The target was MliC, the membrane-bound lysozyme inhibitor of c-type lysozyme, from Parasphingopyxis.

Target sequence: MRSMAIATTFLALGACSGGSTTDTAEPDTAGPGTDIVAPETHEAIPQAFQGRWDFTEDTCADPGSEMRLDIEADRISYYESSATPETITQTGPGALTVDHRFSGEGEEWTETLAYSLSEDGERLTVTSPDGSMSVRMRCPA

Starting minibinder: PKKYKRRFYRQLYKLFNQFAAKHPELYDEAKKALEEIMKDPDEDDYEELYDYFQEWFEEKIKEAQ

Predicted starting complex, target first:
Amino acid sequence: MRSMAIATTFLALGACSGGSTTDTAEPDTAGPGTDIVAPETHEAIPQAFQGRWDFTEDTCADPGSEMRLDIEADRISYYESSATPETITQTGPGALTVDHRFSGEGEEWTETLAYSLSEDGERLTVTSPDGSMSVRMRCPA
Amino acid sequence: PKKYKRRFYRQLYKLFNQFAAKHPELYDEAKKALEEIMKDPDEDDYEELYDYFQEWFEEKIKEAQ
């Protein structure tokens, strides 16, 4: 029936959305309605994400845990690798996207990971670009 | 040997992550079950532990529906 009209609309929408990302400096200017909060960038990982994360209370207590994740303001450390964050983007309450520069076992690589906190801040989910996830609990200090 | 134990535990954690991320309402029970499995060092049949944990998840998901 009218498939050709949809194609024309898509071209127009594509051109518009390409330019809008450079103009999202002031999220408050769109006050009426349910606006997408413009992503904020940070110079350091927010404190709510910082700390030691592991899978269980027993692994939290194990100084040799191979599943540990330590998050600091300017460093993310795994068992045999660590990363410095190059870009930290807050994508929502308790949600970050971080561009990492990893180093481990004589190699360097980059990877973008998404971090999500549970509502109580006690669980951390890390999502890889291939969609795989890990879920850790916050370890006691 | 420790090497096989570590590899098999990584598989258990992978299974845990796969289900716990999709079913956050089951997280507390899943974490407790994982801890209980890891405390039972029936050392030589981690394949049975993996299958047990997978069936546990599937049963809990069915109960939650």

Every structure and every change in binding described here was predicted by a computer model, not measured.

Trial 1, Arg6Gln, came out behind the starting design in the prediction. On the binder's first helix, Arg6 had rested against the target's Glu66 and formed a salt bridge with it. Glutamine kept the contact, but through a hydrogen bond, so the likely cost was the missing positive charge. The starting design remained the parent, the best so far and the base for the next edit.

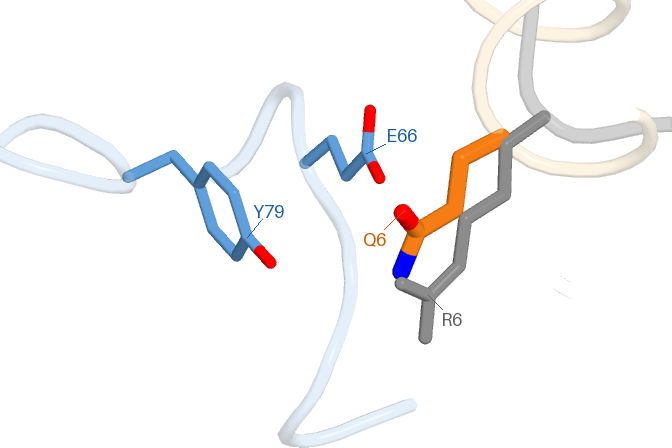
Arg6Gln, with the old side chain in gray, the new one in orange, and the target's Glu66 and Tyr79 in blue. In every panel, a dashed line is a polar contact in that particular model; only those that persist from model to model count as bonds in the text.

In trial 2, Ala21Tyr came out far behind in the prediction. The small alanine, also on the first helix, had lain against the target's Met133, and with tyrosine there the binder could no longer be placed reliably. A large, rigid ring may be hard to accommodate at this spot.

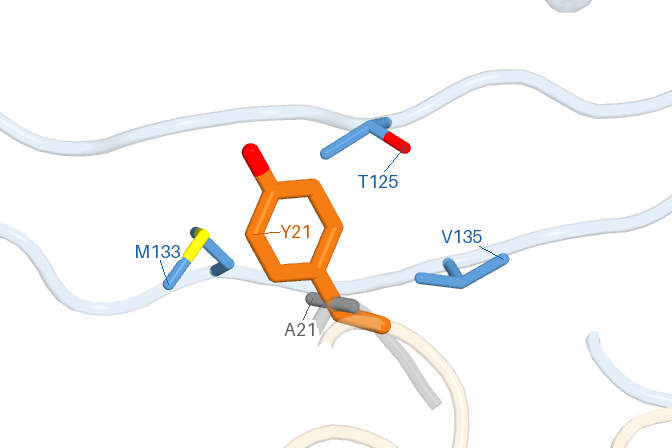
Ala21Tyr beside the target's Thr125, Met133 and Val135.

Trial 3 made Lys31Asn on the second helix, and the prediction put it far behind the parent. Lysine had reached the target's Thr56 and Met137, whereas the variant had no convincing bound arrangement. Remember that much of a lysine is hydrocarbon chain. The shorter, polar asparagine probably could not supply the same packing.

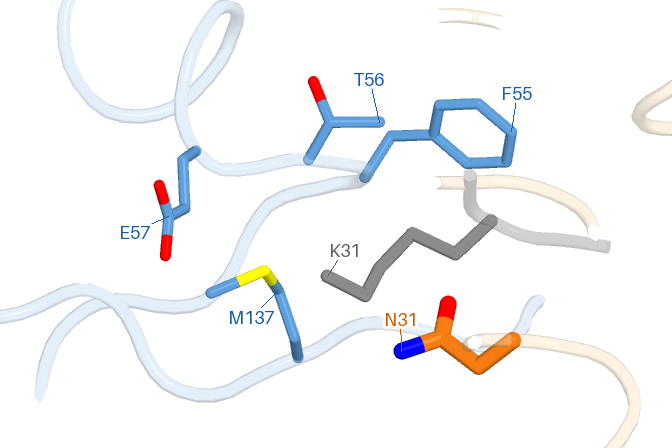
Lys31Asn with the target's Phe55, Thr56, Glu57 and Met137.

Lys39Arg, in trial 4, came out ahead in the prediction. From the second helix, lysine had only grazed the target's Asp58, while arginine formed a salt bridge with it, plausibly helped by its longer reach and broader charged tip. The binder's Glu35 also settled against Asp58 and hydrogen-bonded to its backbone, although this brought two negative charges together. Arg39 was carried forward in the new parent.

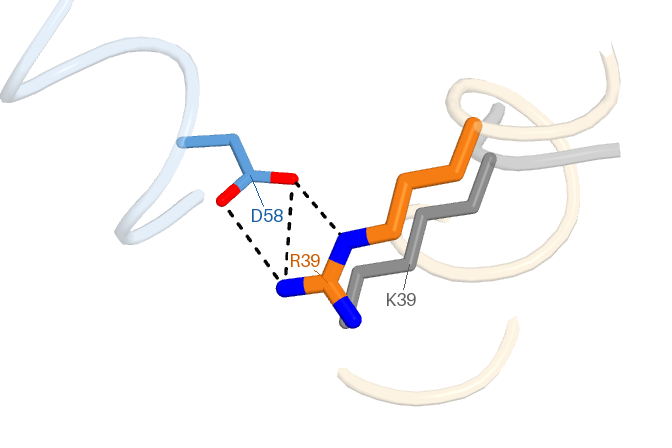
Lys39Arg and the target's Asp58.

Trial 5 combined Asn17Ser/Glu35Tyr/Met38Trp and landed far behind that parent in the prediction. Serine kept the asparagine's hydrogen bond to the backbone of the target's Val135 but lost touch with Met133. Tyrosine merely brushed the target's Asp58, giving up the glutamate's backbone hydrogen bond and its packing with Thr56. Methionine had just reached the target's Thr59, and tryptophan found no lasting partner. The binder's Arg39 salt bridge went too, as did some packing by Lys31 and Leu34. The second helix seems to have loosened, but we cannot blame any one edit.

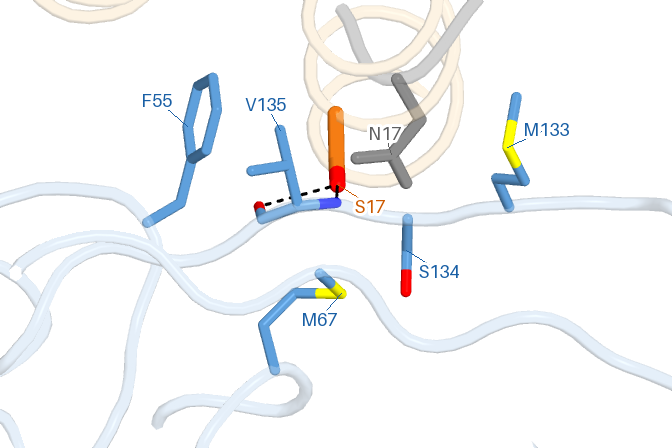
Asn17Ser among the target's Phe55, Met133, Ser134 and Val135.

With Arg7Glu, trial 6 came out far behind in the prediction. Arg7, on the first helix, had made no consistent contact with the target, yet the variant could not be docked with confidence. The contacts do not explain this. One possibility is that reversing the charge weakened the broader attraction to an acidic site.

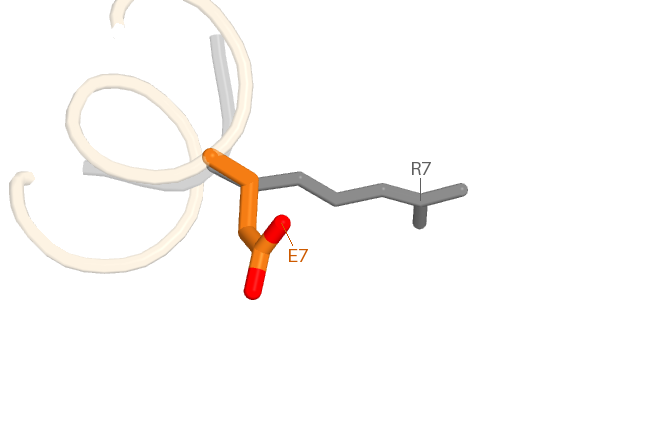
Arg7Glu overlaid on the parent's pose, with no target residue near enough to be drawn.

In trial 7, the prediction placed Tyr27Trp behind the parent. This second-helix tyrosine had leaned on the target's Arg123 and Val135. Tryptophan kept both and added Phe55, Arg136 and Met137. Around it, however, the binder's contacts were reshuffled: Tyr13 gained the target's Thr59, Asn17 traded Met133 for Val135, Ala20 traded Val135 for Phe55, and Lys31 lost Met137. The bigger ring may have gained its contacts at the expense of the surrounding fit.

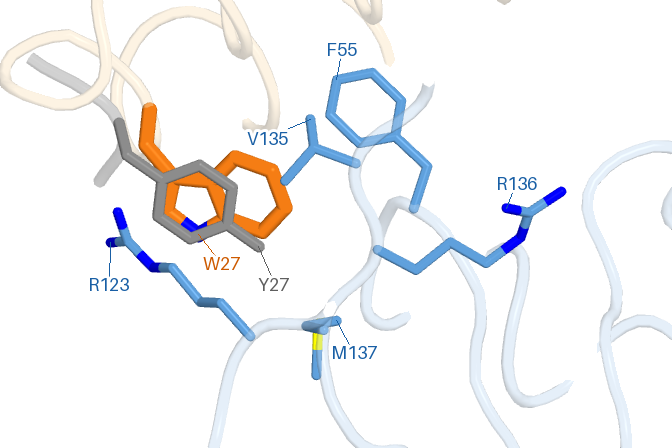
Tyr27Trp with the target's Phe55, Arg123, Val135, Arg136 and Met137.

Trial 8, Arg6Glu/Lys31Tyr/Glu35Ile, fell far behind in the prediction. No dependable complex emerged, so we can reason only from what was replaced. Arg6 had paired with the target's Glu66, which a glutamate would be expected to repel. Lys31 had lain along the target's Thr56 and Met137, and Glu35 had made a hydrogen bond to the Asp58 backbone that an isoleucine side chain cannot make. Any of these changes could have contributed.

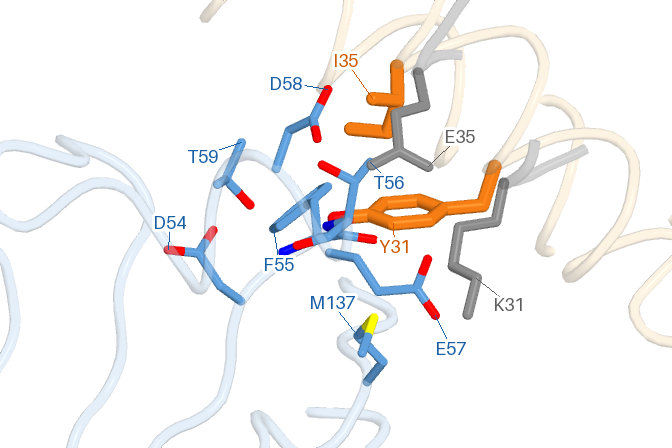
Glu35Ile and Lys31Tyr superimposed on the parent's pose, near the target's Thr56, Glu57, Asp58 and Met137.

Trial 9, Arg10Lys/Ala21Gln/Leu34Val, came out far ahead in the prediction. Arg10 had bridged to the target's Glu66 in the starting design but had no stable partner in the parent, and lysine restored that salt bridge. Gln21 kept the alanine's contact with the target's Met133 and added a hydrogen bond to the backbone of Gly131. Val34, shorter than leucine, only skimmed the target's Phe55 and Thr56, where leucine had sat against Thr56.

The whole binder also shifted. Its Lys5 gained a salt bridge with the target's Asp58, and its Arg6 left Glu66 for a salt bridge with Asp62 and a hydrogen bond to the Gly64 backbone. Its Asn17 drew away from the target's Phe55 and Met133. Better charge pairing along the first helix is a plausible reason for the gain, though no edit can be credited separately. All three joined Arg39 in the new parent.

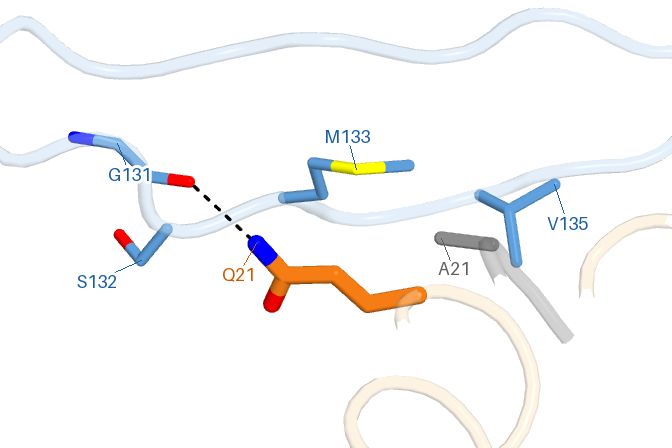
Ala21Gln beside the target's Gly131, Ser132, Met133 and Val135.

Gln21Tyr/Pro24Asp/Glu35Arg left trial 10 far behind this parent in the prediction. Asp24 formed a salt bridge with the target's Arg123, which proline had scarcely reached. Arg35 formed another with the target's Glu57, removing a pairing of like charges but giving up a backbone hydrogen bond and contact with Thr56. Tyr21 still met the target's Met133 but lost the bond to Gly131. Elsewhere, the binder's Val34 moved onto the target's Phe55, while its Lys5, Leu12 and Phe16 lost Asp58, Phe55 and Val135, respectively. Apparently the new salt bridges could not make up for what was disturbed.

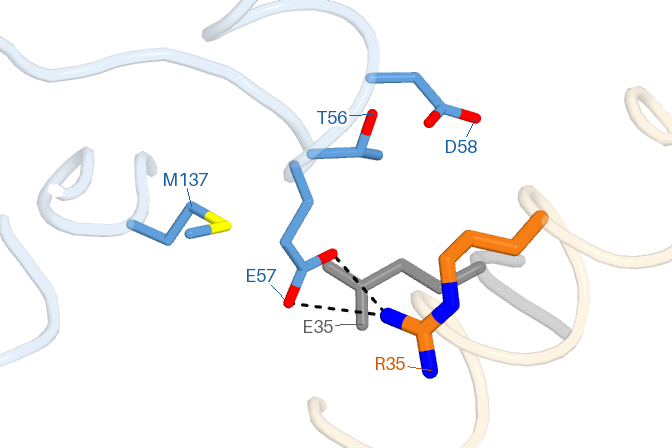
Glu35Arg with the target's Thr56, Glu57, Asp58 and Met137.

Trial 11 was Phe16Tyr, which came out far behind in the prediction. From the first helix, phenylalanine had touched both Phe55 and Val135 on the target, and tyrosine kept only Phe55. The two side chains differ by just a hydroxyl, which suggests that this hydrophobic patch had little tolerance for a polar addition to that ring.

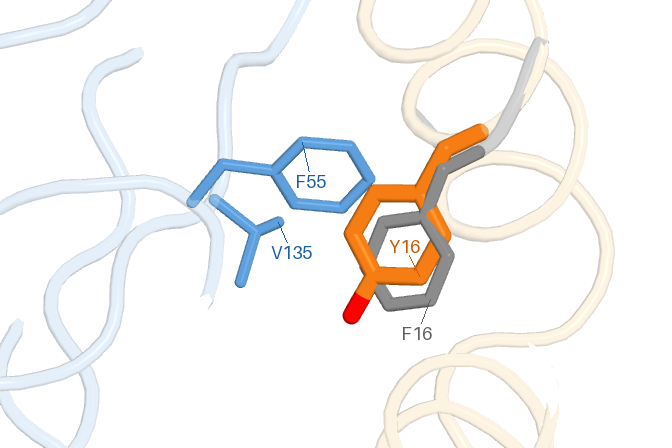
Phe16Tyr next to the target's Phe55 and Val135.

The prediction put trial 12, Tyr9His/Tyr13His/Tyr27Glu, far behind the parent. Tyr9 had nestled against the target's Phe55, Asp58 and Thr59, with a hydrogen bond to Asp58. Tyr13 had covered the target's Phe55, Met67, Ser134 and Val135, with a hydrogen bond to the Val135 backbone. Tyr27 had rested on the target's Arg123 and Val135. With smaller, more polar residues at all three positions, the binder's placement became uncertain, probably because so much packing surface was removed at once.

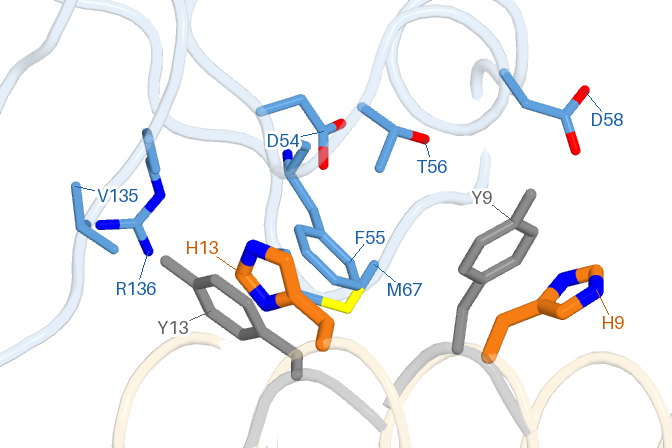
Tyr13His and Tyr9His laid onto the parent's pose, near the target's Phe55, Asp58, Met67 and Val135.

In trial 13, Tyr13Arg on its own came out far behind in the prediction. The model found no trustworthy way to seat this variant. Arginine can donate hydrogen bonds, but it presumably made a poor substitute for an aromatic ring among the target's nonpolar Phe55, Met67 and Val135.

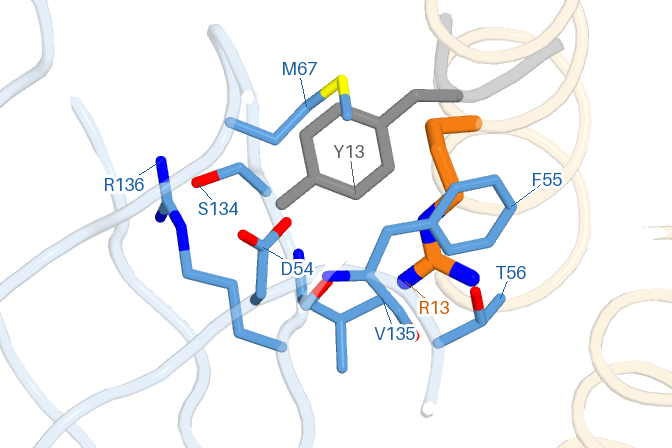
Tyr13Arg overlaid on the parent's pose, with the target's Phe55, Met67, Ser134 and Val135.

Tyr27Asp, in trial 14, also ended far behind in the prediction. You might expect aspartate to pair with the target's Arg123, but no well-defined complex formed in the model. The tyrosine had been packing against that arginine and Val135, a job for which aspartate was probably too short and too polar.

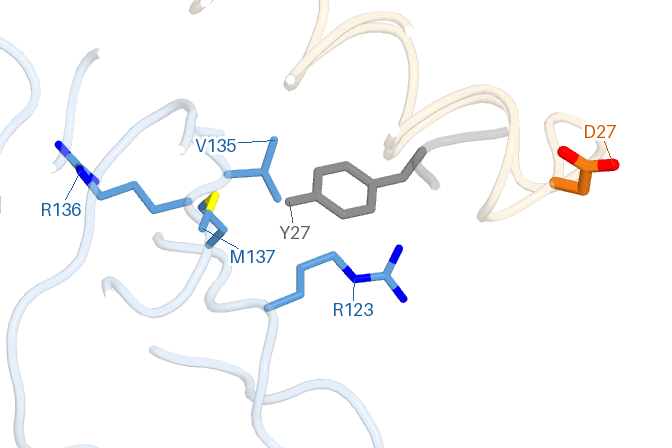
Tyr27Asp set onto the parent's pose, beside the target's Arg123, Val135, Arg136 and Met137.

Trial 15 put the opposite charge there, Tyr27Arg, and came out far behind in the prediction. Again the binding geometry was unresolved. Repulsion from the target's Arg123 may have contributed, but since both charges did badly and tryptophan also trailed, the simpler inference is that this position suited an uncharged ring of about tyrosine's size.

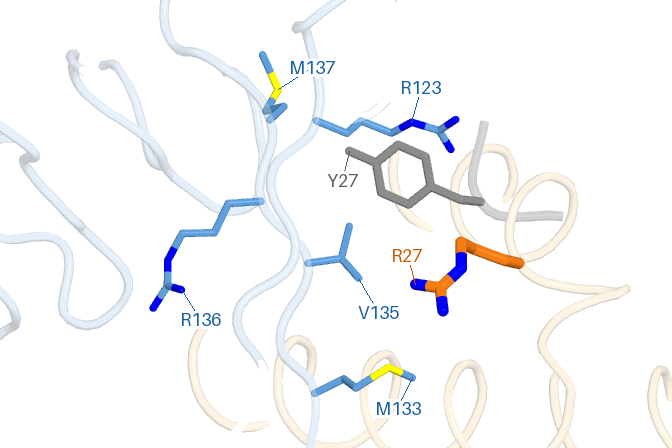
Tyr27Arg with the target's Arg123, Met133, Val135 and Met137.

For trial 16, Tyr13Met, the predicted result was far behind the parent. Methionine is hydrophobic, yet it too left the binder without a reliable position on the target. Taken with the arginine result, this suggests that the site needed the tyrosine's flat ring, its hydrogen bond to the target's Val135 backbone, or both.

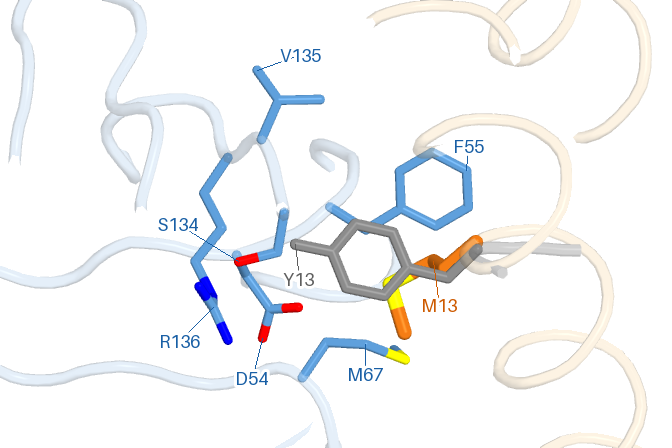
Tyr13Met superimposed on the parent's pose, among the target's Phe55, Met67, Ser134 and Val135.

Trial 17 combined Lys5Phe/Val34Thr/Glu35Pro and came out far behind in the prediction. There was no credible complex to inspect. Phenylalanine could not keep the salt bridge from Lys5 to the target's Asp58, and threonine added polarity where valine had lightly met the target's Phe55 and Thr56. Proline removed the side chain that had bonded to the target's Glu57 backbone, and may also have distorted the second helix. These effects cannot be separated.

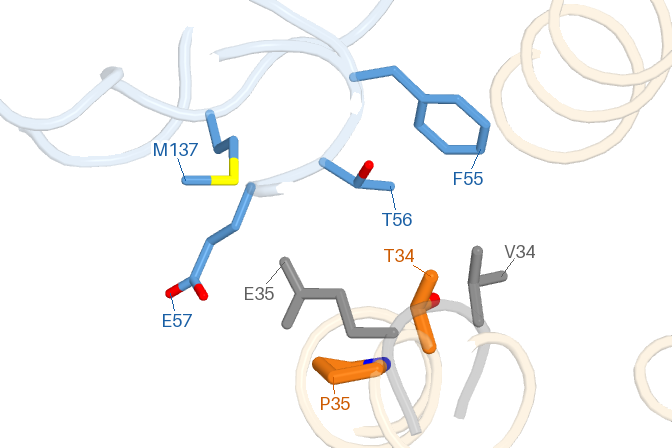
Glu35Pro and Val34Thr overlaid on the parent's pose, near the target's Phe55, Thr56, Glu57 and Met137.

The best design overall was therefore the one from trial 9. It carried Arg10Lys/Ala21Gln/Leu34Val/Lys39Arg and came out far ahead of the starting design in the prediction, with a confidently modelled interface.

Final sequence: PKKYKRRFYKQLYKLFNQFAQKHPELYDEAKKAVEEIMRDPDEDDYEELYDYFQEWFEEKIKEAQ

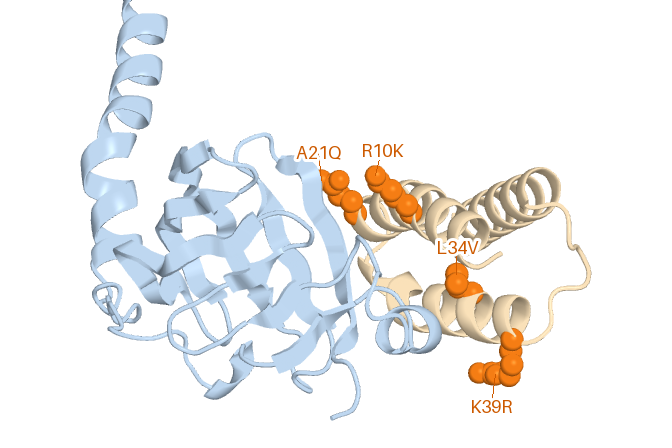
The whole final complex, with the target in pale blue, the binder in pale orange, and the side chains that differ from the start as orange spheres.

So what did this target want from a binder? The predictions favored an aromatic core over the target's Phe55 and Val135. Single edits supported tyrosine at binder positions 13 and 27 and phenylalanine at 16, while Tyr9 and Leu12 completed the patch. Around it, the binder's Asn17, Gln21 and Glu35 offered polar side chains to the target's backbone, and the long chain of Lys31 lay against the target's Met137.

The predictions also favored positive charge along the first helix, with Lys5, Arg6 and Lys10 meeting the target's Asp58, Asp62 and Glu66. The binder's Arg39 helped when it was introduced, although its salt bridge was absent from the final interface.

The changes to avoid, by these predictions, were removing or reversing that positive charge, putting tyrosine at binder position 21, shortening position 31, and replacing the core rings, even with close relatives. Extra contacts and new salt bridges did not ensure better predicted binding when existing packing and hydrogen bonds were lost along the way.